# An antibody Fv against a Selenomonadales cytotoxin

The target is a cytotoxin from Selenomonadales, possibly a single domain of the protein.

Target sequence: MPKISRSDKFIKELRKLVGKGVLTIEQVEKFLRLIEENPRHPSLRIKKIQGTADIFEASVNMSVRVSFQYIKPDTVYLRNIGEHDMTLKRP

Starting Fv: VH: QVQLVESGGVVVQPGGSLRLSCAASGFSFSSYIMHWVRQAPGKGLEWVSLITHNGDYKHYSDSVKGRFTISRDNSKNSLYLQMNSLRTEDTALYYCAKDTVLDDTGEPGLAWGQGTLVTVSS VL: QSVLTQPPSASGTPGQRVTISCSGSSANGILNLVNWYQHLPGTAPKLLIYSANQRASGVPDRFSGSKSGTSASLAISGLQSEDEADYYCAAVDDDLVDVFGGGTKLTVL

A model of the two together, with the target as the first chain:
Amino acid sequence: MPKISRSDKFIKELRKLVGKGVLTIEQVEKFLRLIEENPRHPSLRIKKIQGTADIFEASVNMSVRVSFQYIKPDTVYLRNIGEHDMTLKRP
Amino acid sequence: QVQLVESGGVVVQPGGSLRLSCAASGFSFSSYIMHWVRQAPGKGLEWVSLITHNGDYKHYSDSVKGRFTISRDNSKNSLYLQMNSLRTEDTALYYCAKDTVLDDTGEPGLAWGQGTLVTVSS
Amino acid sequence: QSVLTQPPSASGTPGQRVTISCSGSSANGILNLVNWYQHLPGTAPKLLIYSANQRASGVPDRFSGSKSGTSASLAISGLQSEDEADYYCAAVDDDLVDVFGGGTKLTVL
Repeated sequence: MPKISRSDKFIKELRKLVGKGVLTIEQVEKFLRLIEENPRHPSLRIKKIQGTADIFEASVNMSVRVSFQYIKPDTVYLRNIGEHDMTLKRP
Repeated sequence: QVQLVESGGVVVQPGGSLRLSCAASGFSFSSYIMHWVRQAPGKGLEWVSLITHNGDYKHYSDSVKGRFTISRDNSKNSLYLQMNSLRTEDTALYYCAKDTVLDDTGEPGLAWGQGTLVTVSS
Repeated sequence: QSVLTQPPSASGTPGQRVTISCSGSSANGILNLVNWYQHLPGTAPKLLIYSANQRASGVPDRFSGSKSGTSASLAISGLQSEDEADYYCAAVDDDLVDVFGGGTKLTVL
């Protein structure tokens, strides 16, 4: 049962995606619930981002990805969110 | 210059209905998320609802979900709030607000109108 | 739903520095996208500070903001009589919507 923390960049980009109609708040709420309750769920498609030591990527839907880190002892830190944009790998 | 002018606030009885309007000018209205925010007398500000640029997505605070409906008419540069089943706790000054997250300035916040007063009283 | 706590009032004399606090009181208490608004009764609220510490365009540099984890602060240095207003902090909660503090009435003595 991890705690979820969010960067300002994540929140700002999320509001942009909602504003453009790419993403709904309900889709993000479902994603967050999966991260908390069933982080091994296959739809998350979690994988390490190449070229980073400890930054991972998960899927919100078919086009939208979240980058995140684990922060000891119990936190998932959401760093960025976006469409298939490589900028997610450059915090 | 961004201008937002709210109207339609009146005294109404509990259980009644009321429609608020907001006339927008000075920006490309159809490109932006719009919000309603309210302030009850002697209280702080409370976010009420948002609507996306084309109206395809709407979101509501739990306090108004099921009773209030946000809408927009981009051809008239207008935002609306339909308020049904009004309660005394809905008494507030209602502000129309533009979400600035898509602005070139990169200043994520709200740009506000002057507000319209709704009083729900027997 | 999250609640942001501000002192209901603050005061200072012209030329002095005043600070106004804002703290989260729900779940994890972490504040995101902290904004400060100045509200003069009868006018629209005006954005002063965004992203905790960035001044909005046209805001004098005597206004500043800071954040430490679960709390944020607005500071006004060189206090002037026209600074007498209501001040609101805002942040984004876990439901990704704006949450506002109760407001602080600043009196310039």

The site is largely helical, running from Asp8 to Leu32, with an adjoining strand at Ile4 to Arg6. It mixes charged side chains, such as Arg15 and Glu26, with nonpolar ones, such as Ile11 and Val18.

Binder residues are marked VH or VL, and unmarked residues belong to the target. Numbering is sequential along each chain. All structures and binding effects here are computed, not measured.

## 1. VH p.Tyr57Thr and VL p.Leu33Ile

Predicted binding is weaker than for the starting Fv, which remains the current lead. There, VH Tyr57 rests against Ile25 and hydrogen-bonds to Glu26, while VL Leu33 contacts Asp8, Ile11 and Lys12. A shorter or differently branched side chain may fit less well, but the mutant has no reliable pose to show this.

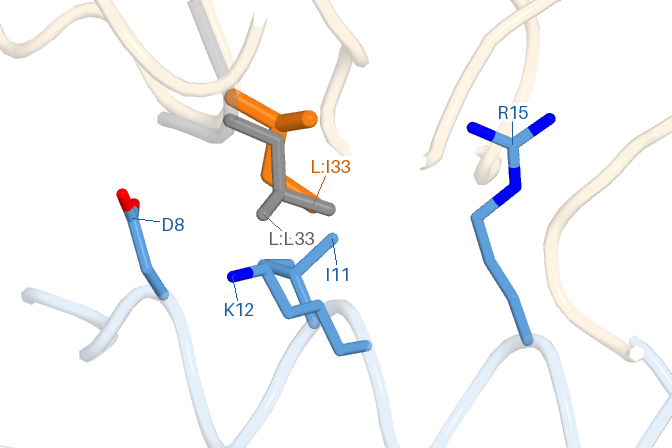
VL p.Leu33Ile beside Asp8, Ile11 and Lys12, with the old side chain gray, the new one orange and target residues blue. The close-ups each come from a single predicted structure, whose polar contacts are dashed; a bond that most other predictions lack is treated as absent in the text.

## 2. VH p.His53Asn and VL p.Asn28Tyr

This pair makes predicted binding much weaker. Both original residues hydrogen-bond to the target backbone, VH His53 at Gly19 and VL Asn28 at Ile4. Such bonds depend on reach and direction, though their fate is unknown because the mutant cannot be placed with confidence.

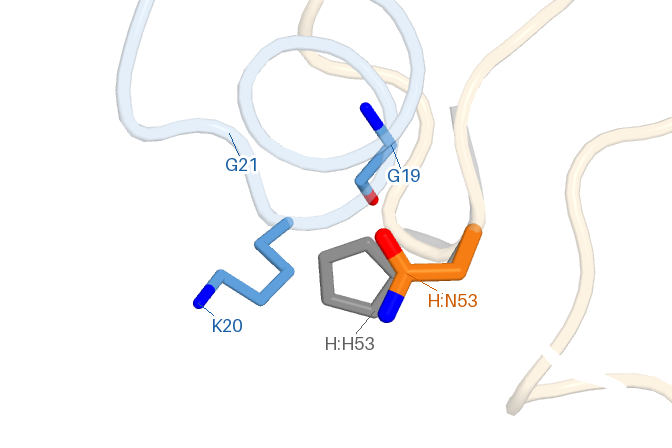
VH p.His53Asn near Gly19 and Lys20, with the mutant laid onto the earlier pose.

## 3. VH p.Pro108Thr and VL p.Asp94Asn

Predicted binding is stronger, and the mutant becomes the current lead. VH Thr108 settles against Lys12, which proline only grazes, while VL Asn94 gives up a salt bridge to Arg6. Elsewhere, VL Asp95 no longer lies close to Glu29. The new packing and reduced repulsion may outweigh the lost bridge, but neither change is tested alone.

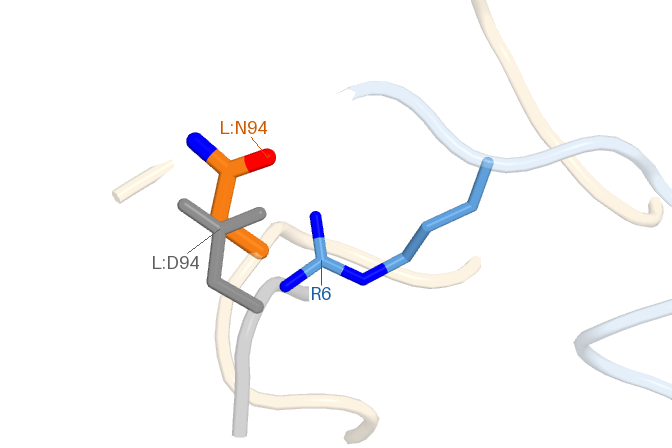
VL p.Asp94Asn beside Arg6.

## 4. VH p.Asp56Ser and VL p.Val92Pro

The result is much weaker predicted binding. VH position 56 has no steady contact in either form, and VL Pro92 still meets Ile11. The losses lie elsewhere: VH Gly106 and VH Thr108 release Lys12, and VL Asn32 loses its bond to the Arg6 backbone. Proline may disturb the surrounding loops.

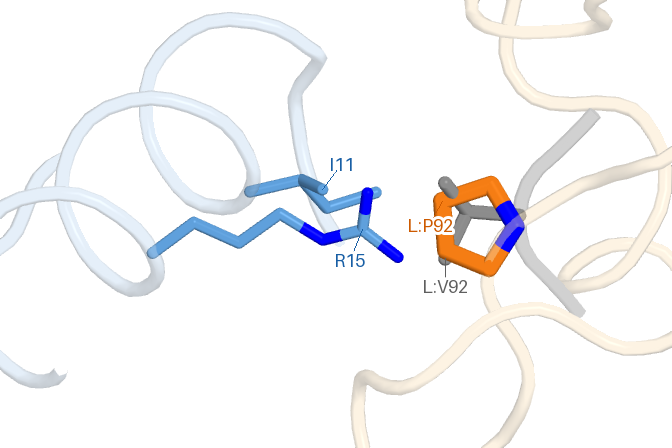
VL p.Val92Pro beside Ile11 and Arg15.

## 5. VH p.Ile33Ser and VL p.Asp98Ser

With these serines, predicted binding is far weaker. VH Ser33 scarcely reaches Gly19, which isoleucine covers, and VL Ser98 loses the aspartate's salt bridge to Arg15. Small neutral side chains seem to lack the bulk and charge that suit these positions.

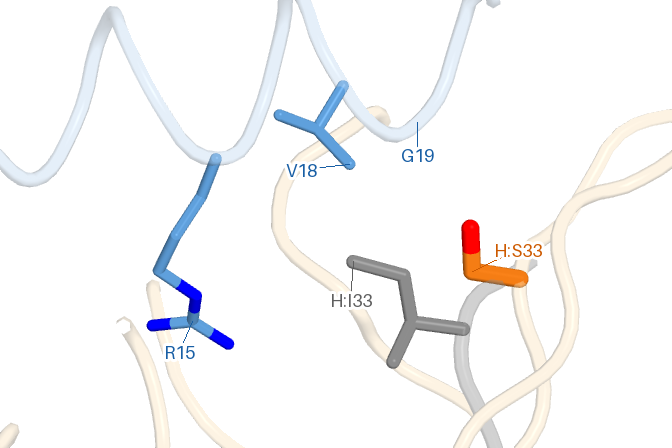
VH p.Ile33Ser near Arg15, Val18 and Gly19.

## 6. VH p.Thr52Ile and VH p.His53Tyr

Predicted binding strengthens, so both changes enter the current lead. VH Ile52 lies against Val18 and Gly19, where threonine only brushes Val18, and VH Tyr53 keeps the Lys20 contact. Nearby, VH Tyr57 gains contact with Val18 and hydrogen bonds to Glu26 and the Ile25 backbone. Fuller coverage of this nonpolar patch is a plausible explanation.

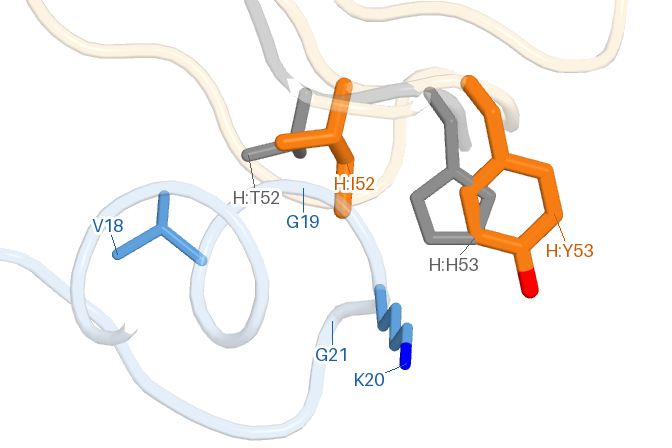
VH p.Thr52Ile and VH p.His53Tyr near Val18, Gly19 and Lys20, with the old binder laid onto the new pose.

## 7. VH p.Tyr57Phe and VH p.Leu102Asp

Binding is predicted to be much weaker. Lacking the hydroxyl, VH Phe57 touches Ile25 but loses the hydrogen bonds to Ile25 and Glu26. VH Asp102 abandons leucine's contacts with Lys16 and Gly19 and forms no salt bridge, despite the nearby lysine. Either loss could contribute.

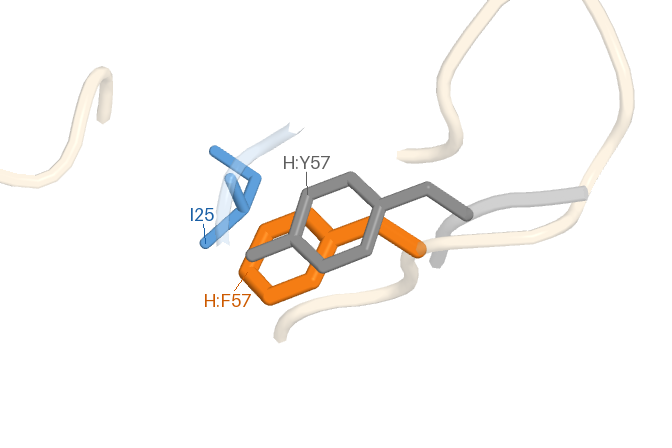
VH p.Tyr57Phe beside Ile25, with the old binder laid onto the new pose.

## 8. VL p.Leu33Lys and VL p.Leu96Phe

Predicted binding weakens sharply, and no dependable pose emerges. In the current lead, VL Leu33 contacts Asp8, Ile11 and Lys12, while VL Leu96 meets Ile25 and Val28. Lysine may bring unwelcome charge near Lys12, or the ring may crowd its neighbors, but both ideas are conjecture.

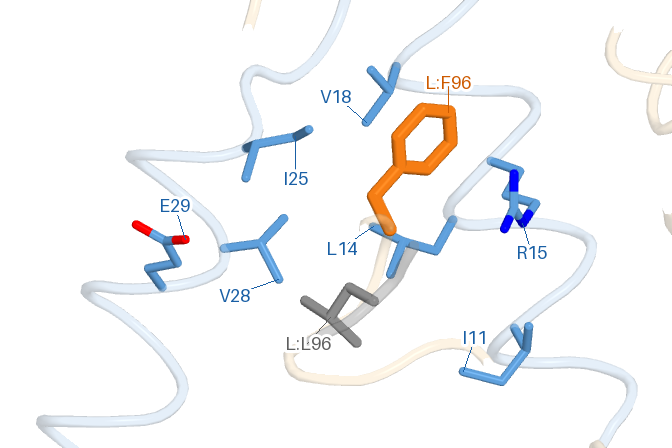
VL p.Leu96Phe among Ile11, Leu14, Ile25 and Val28.

## 9. VH p.Ile52Tyr and VL p.Asn32Lys

This mutant has much weaker predicted binding and an uncertain placement. VL Asn32 hydrogen-bonds to Arg6 and Asp8 through an amide whose ability to both donate and accept is missing from lysine. VH Tyr52 may also be too large for isoleucine's place against Val18 and Gly19.

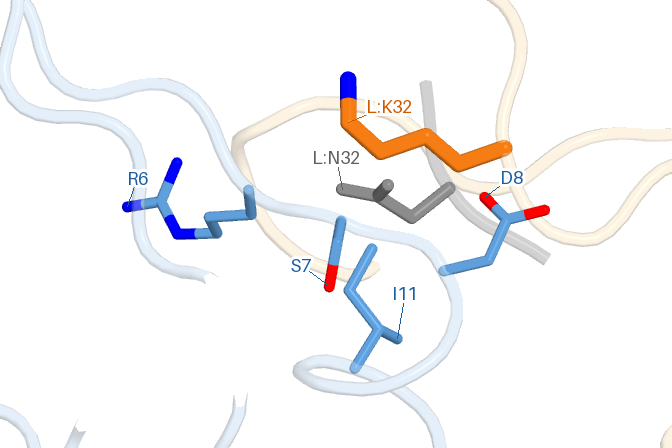
VL p.Asn32Lys near Arg6, Asp8 and Ile11.

## 10. VH p.Ile33Gln and VL p.Asn94Asp

Stronger predicted binding makes this mutant the current lead. VH Gln33 preserves contact with Gly19 and adds a hydrogen bond to its backbone, which glycine leaves accessible. VL Asp94 restores the starting residue but only grazes Arg6. The new bond is the more visible explanation, although the restored charge may also matter.

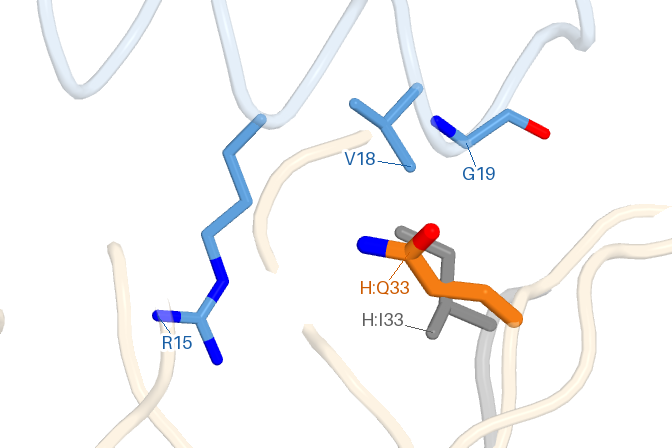
VH p.Ile33Gln near Arg15, Val18 and Gly19.

## 11. VH p.Val101Leu and VL p.Leu96Phe

Predicted binding is about the same, and the current lead stands. VH Leu101 retains contact with Arg15 and Lys16. VL Phe96 trades Ile25 for Ile11 and Leu14 while keeping Val28 and Leu32, so this hydrophobic patch appears to admit a ring. Loss of the VH Gln33 bond to Gly19 may offset any gain.

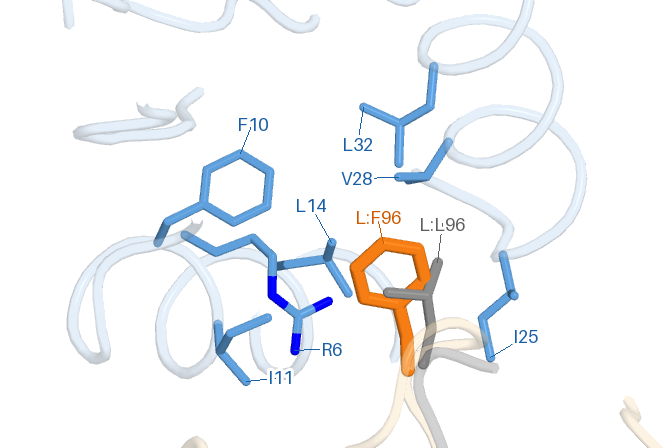
VL p.Leu96Phe among Ile11, Leu14, Val28 and Leu32.

## 12. VH p.Tyr53Glu and VL p.Asp98Asn

Here predicted binding is far weaker, and the pose shifts. VH Glu53 loses the ring's contact with Lys20 without pairing with its charge. VL Asn98 resembles aspartate in shape but cannot form the Arg15 salt bridge. Together with mutant 5, this suggests that the charge at VL position 98 matters.

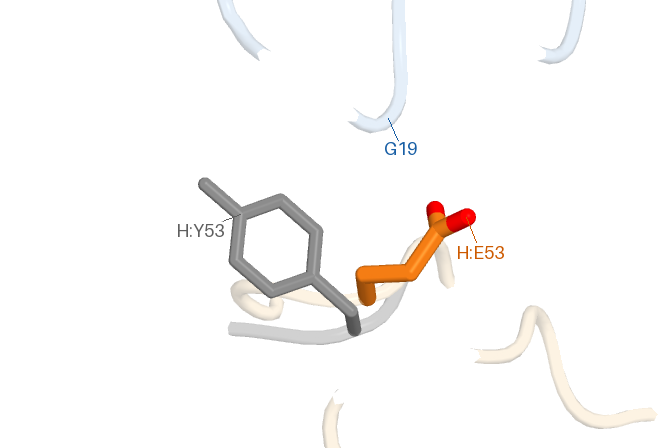
VH p.Tyr53Glu beside Gly19, with the old binder laid onto the new pose.

## 13. VL p.Ile30Asp and VL p.Val92Pro

The pair weakens predicted binding. VL Asp30 loses faint contacts with Ser5 and Arg6, while VL Pro92 touches Arg15 as well as Ile11. VL Asn32 loses hydrogen bonding to Arg6, as in mutant 4, which again suggests an indirect cost of proline.

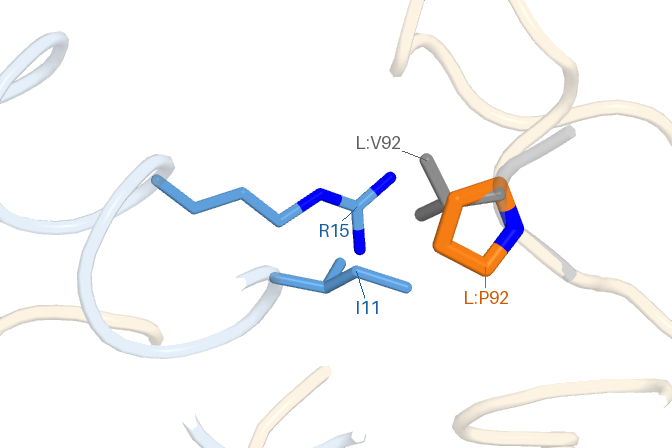
VL p.Val92Pro beside Ile11 and Arg15.

## 14. VH p.Leu102Thr and VL p.Ile30Asn

Predicted binding is essentially unchanged, and neither change is kept. VL Asn30 gains hydrogen bonds to the strand backbone at Ile4 and Arg6, whereas VH Thr102 loses contact with Lys16 and Lys20. Gain and loss may cancel.

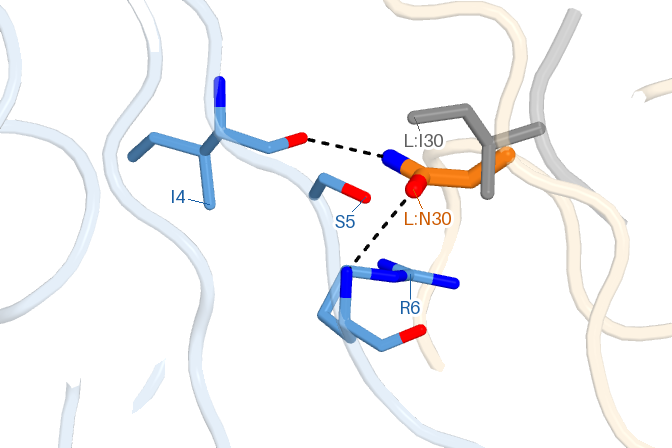
VL p.Ile30Asn beside Ile4, Ser5 and Arg6.

## 15. VH p.Asp99Gln and VL p.Ile30Leu

Much weaker predicted binding follows, without a trustworthy pose. In the current lead, VH Asp99 forms a salt bridge with Arg15, while VL Ile30 only skims the strand. Removing the charge is the likelier cause, though it is not isolated.

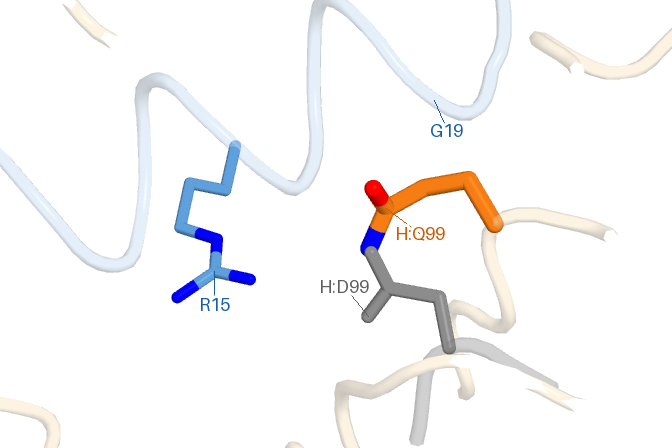
VH p.Asp99Gln near Arg15 and Gly19.

## 16. VH p.Leu102Ser and VL p.Asp95Tyr

Predicted binding is greatly weakened. VL Tyr95 gains contact with Glu29, but VH Ser102 lets go of Lys16 and Lys20, and hydrogen bonds to Gly19 and Arg6 disappear elsewhere. Mutant 14 loses the same lysine contacts with no net penalty, so those alone do not explain the result.

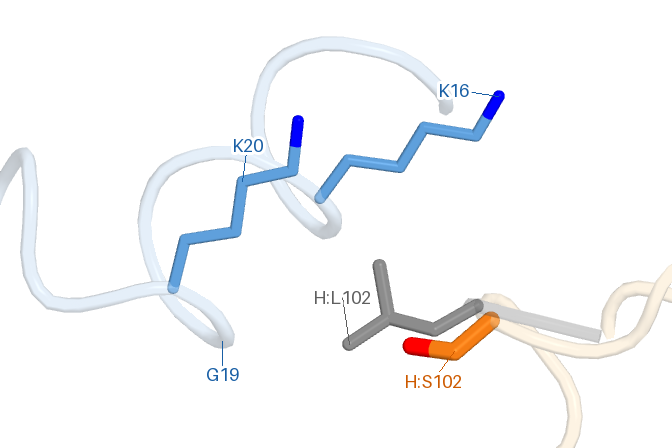
VH p.Leu102Ser near Lys16, Gly19 and Lys20.

## 17. VH p.Leu102Arg and VL p.Leu33Phe

The prediction is for much weaker binding. VH Arg102 loses Lys16 and Lys20, perhaps through charge repulsion. VL Phe33 keeps Asp8 and Ile11 but not Lys12, and neighboring VL Asn32 loses hydrogen bonds to Arg6 and Asp8. The ring may displace this loop.

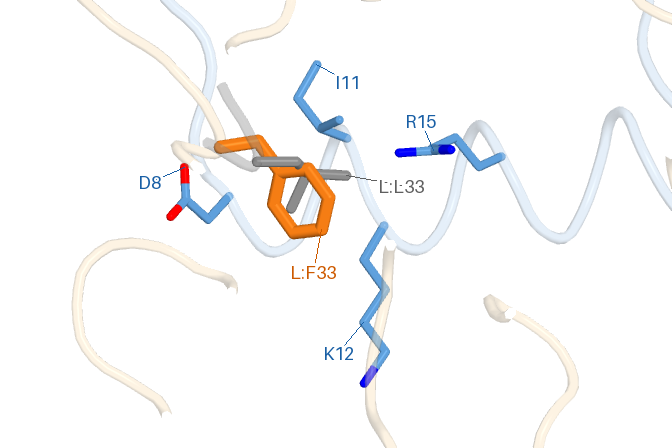
VL p.Leu33Phe beside Asp8, Ile11 and Lys12.

## What the target wants from a binder

Mutant 10 is the best design overall, with far stronger predicted binding than the start. It carries VH p.Ile33Gln, p.Thr52Ile, p.His53Tyr and p.Pro108Thr, while VL is back to its starting sequence.

Final Fv: VH: QVQLVESGGVVVQPGGSLRLSCAASGFSFSSYQMHWVRQAPGKGLEWVSLIIYNGDYKHYSDSVKGRFTISRDNSKNSLYLQMNSLRTEDTALYYCAKDTVLDDTGETGLAWGQGTLVTVSS VL: QSVLTQPPSASGTPGQRVTISCSGSSANGILNLVNWYQHLPGTAPKLLIYSANQRASGVPDRFSGSKSGTSASLAISGLQSEDEADYYCAAVDDDLVDVFGGGTKLTVL

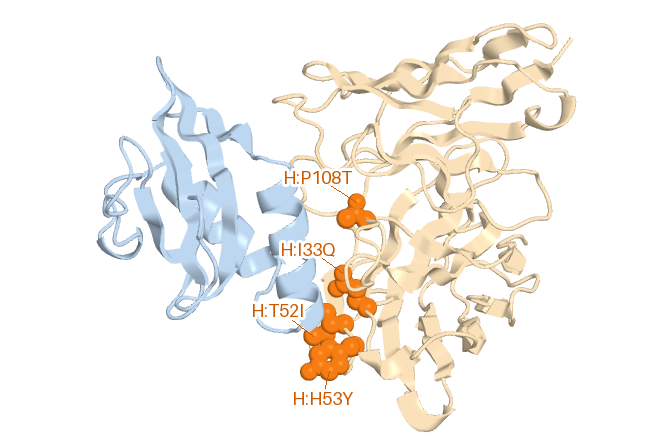
The final complex, with the target pale blue, the binder pale orange and side chains that differ from the start as orange spheres.

Because the changes come in pairs, preferences at single positions are inferences. The predictions favor acidic side chains at VH 99 and VL 98, both paired with Arg15. Along Val18 to Lys20, they favor glutamine at VH 33 to reach the backbone, isoleucine at VH 52 for nonpolar cover and tyrosine at VH 53 against the lysine. VH Thr108 adds contact with Lys12.

At the flanks, VH Tyr57 hydrogen-bonds to Ile25 and Glu26, and VL Asn32 to Arg6 and Asp8. Aliphatic VL Leu33 and VL Val92 cover Ile11, while VL 96 appears to accept leucine or phenylalanine.

The predictions disfavor neutralizing the partners of Arg15, removing the flanking hydrogen bonds or placing proline at VL 92. They also give no support to charges at VH 53 or VH 102, where the target's lysines seem better met by a ring or a leucine.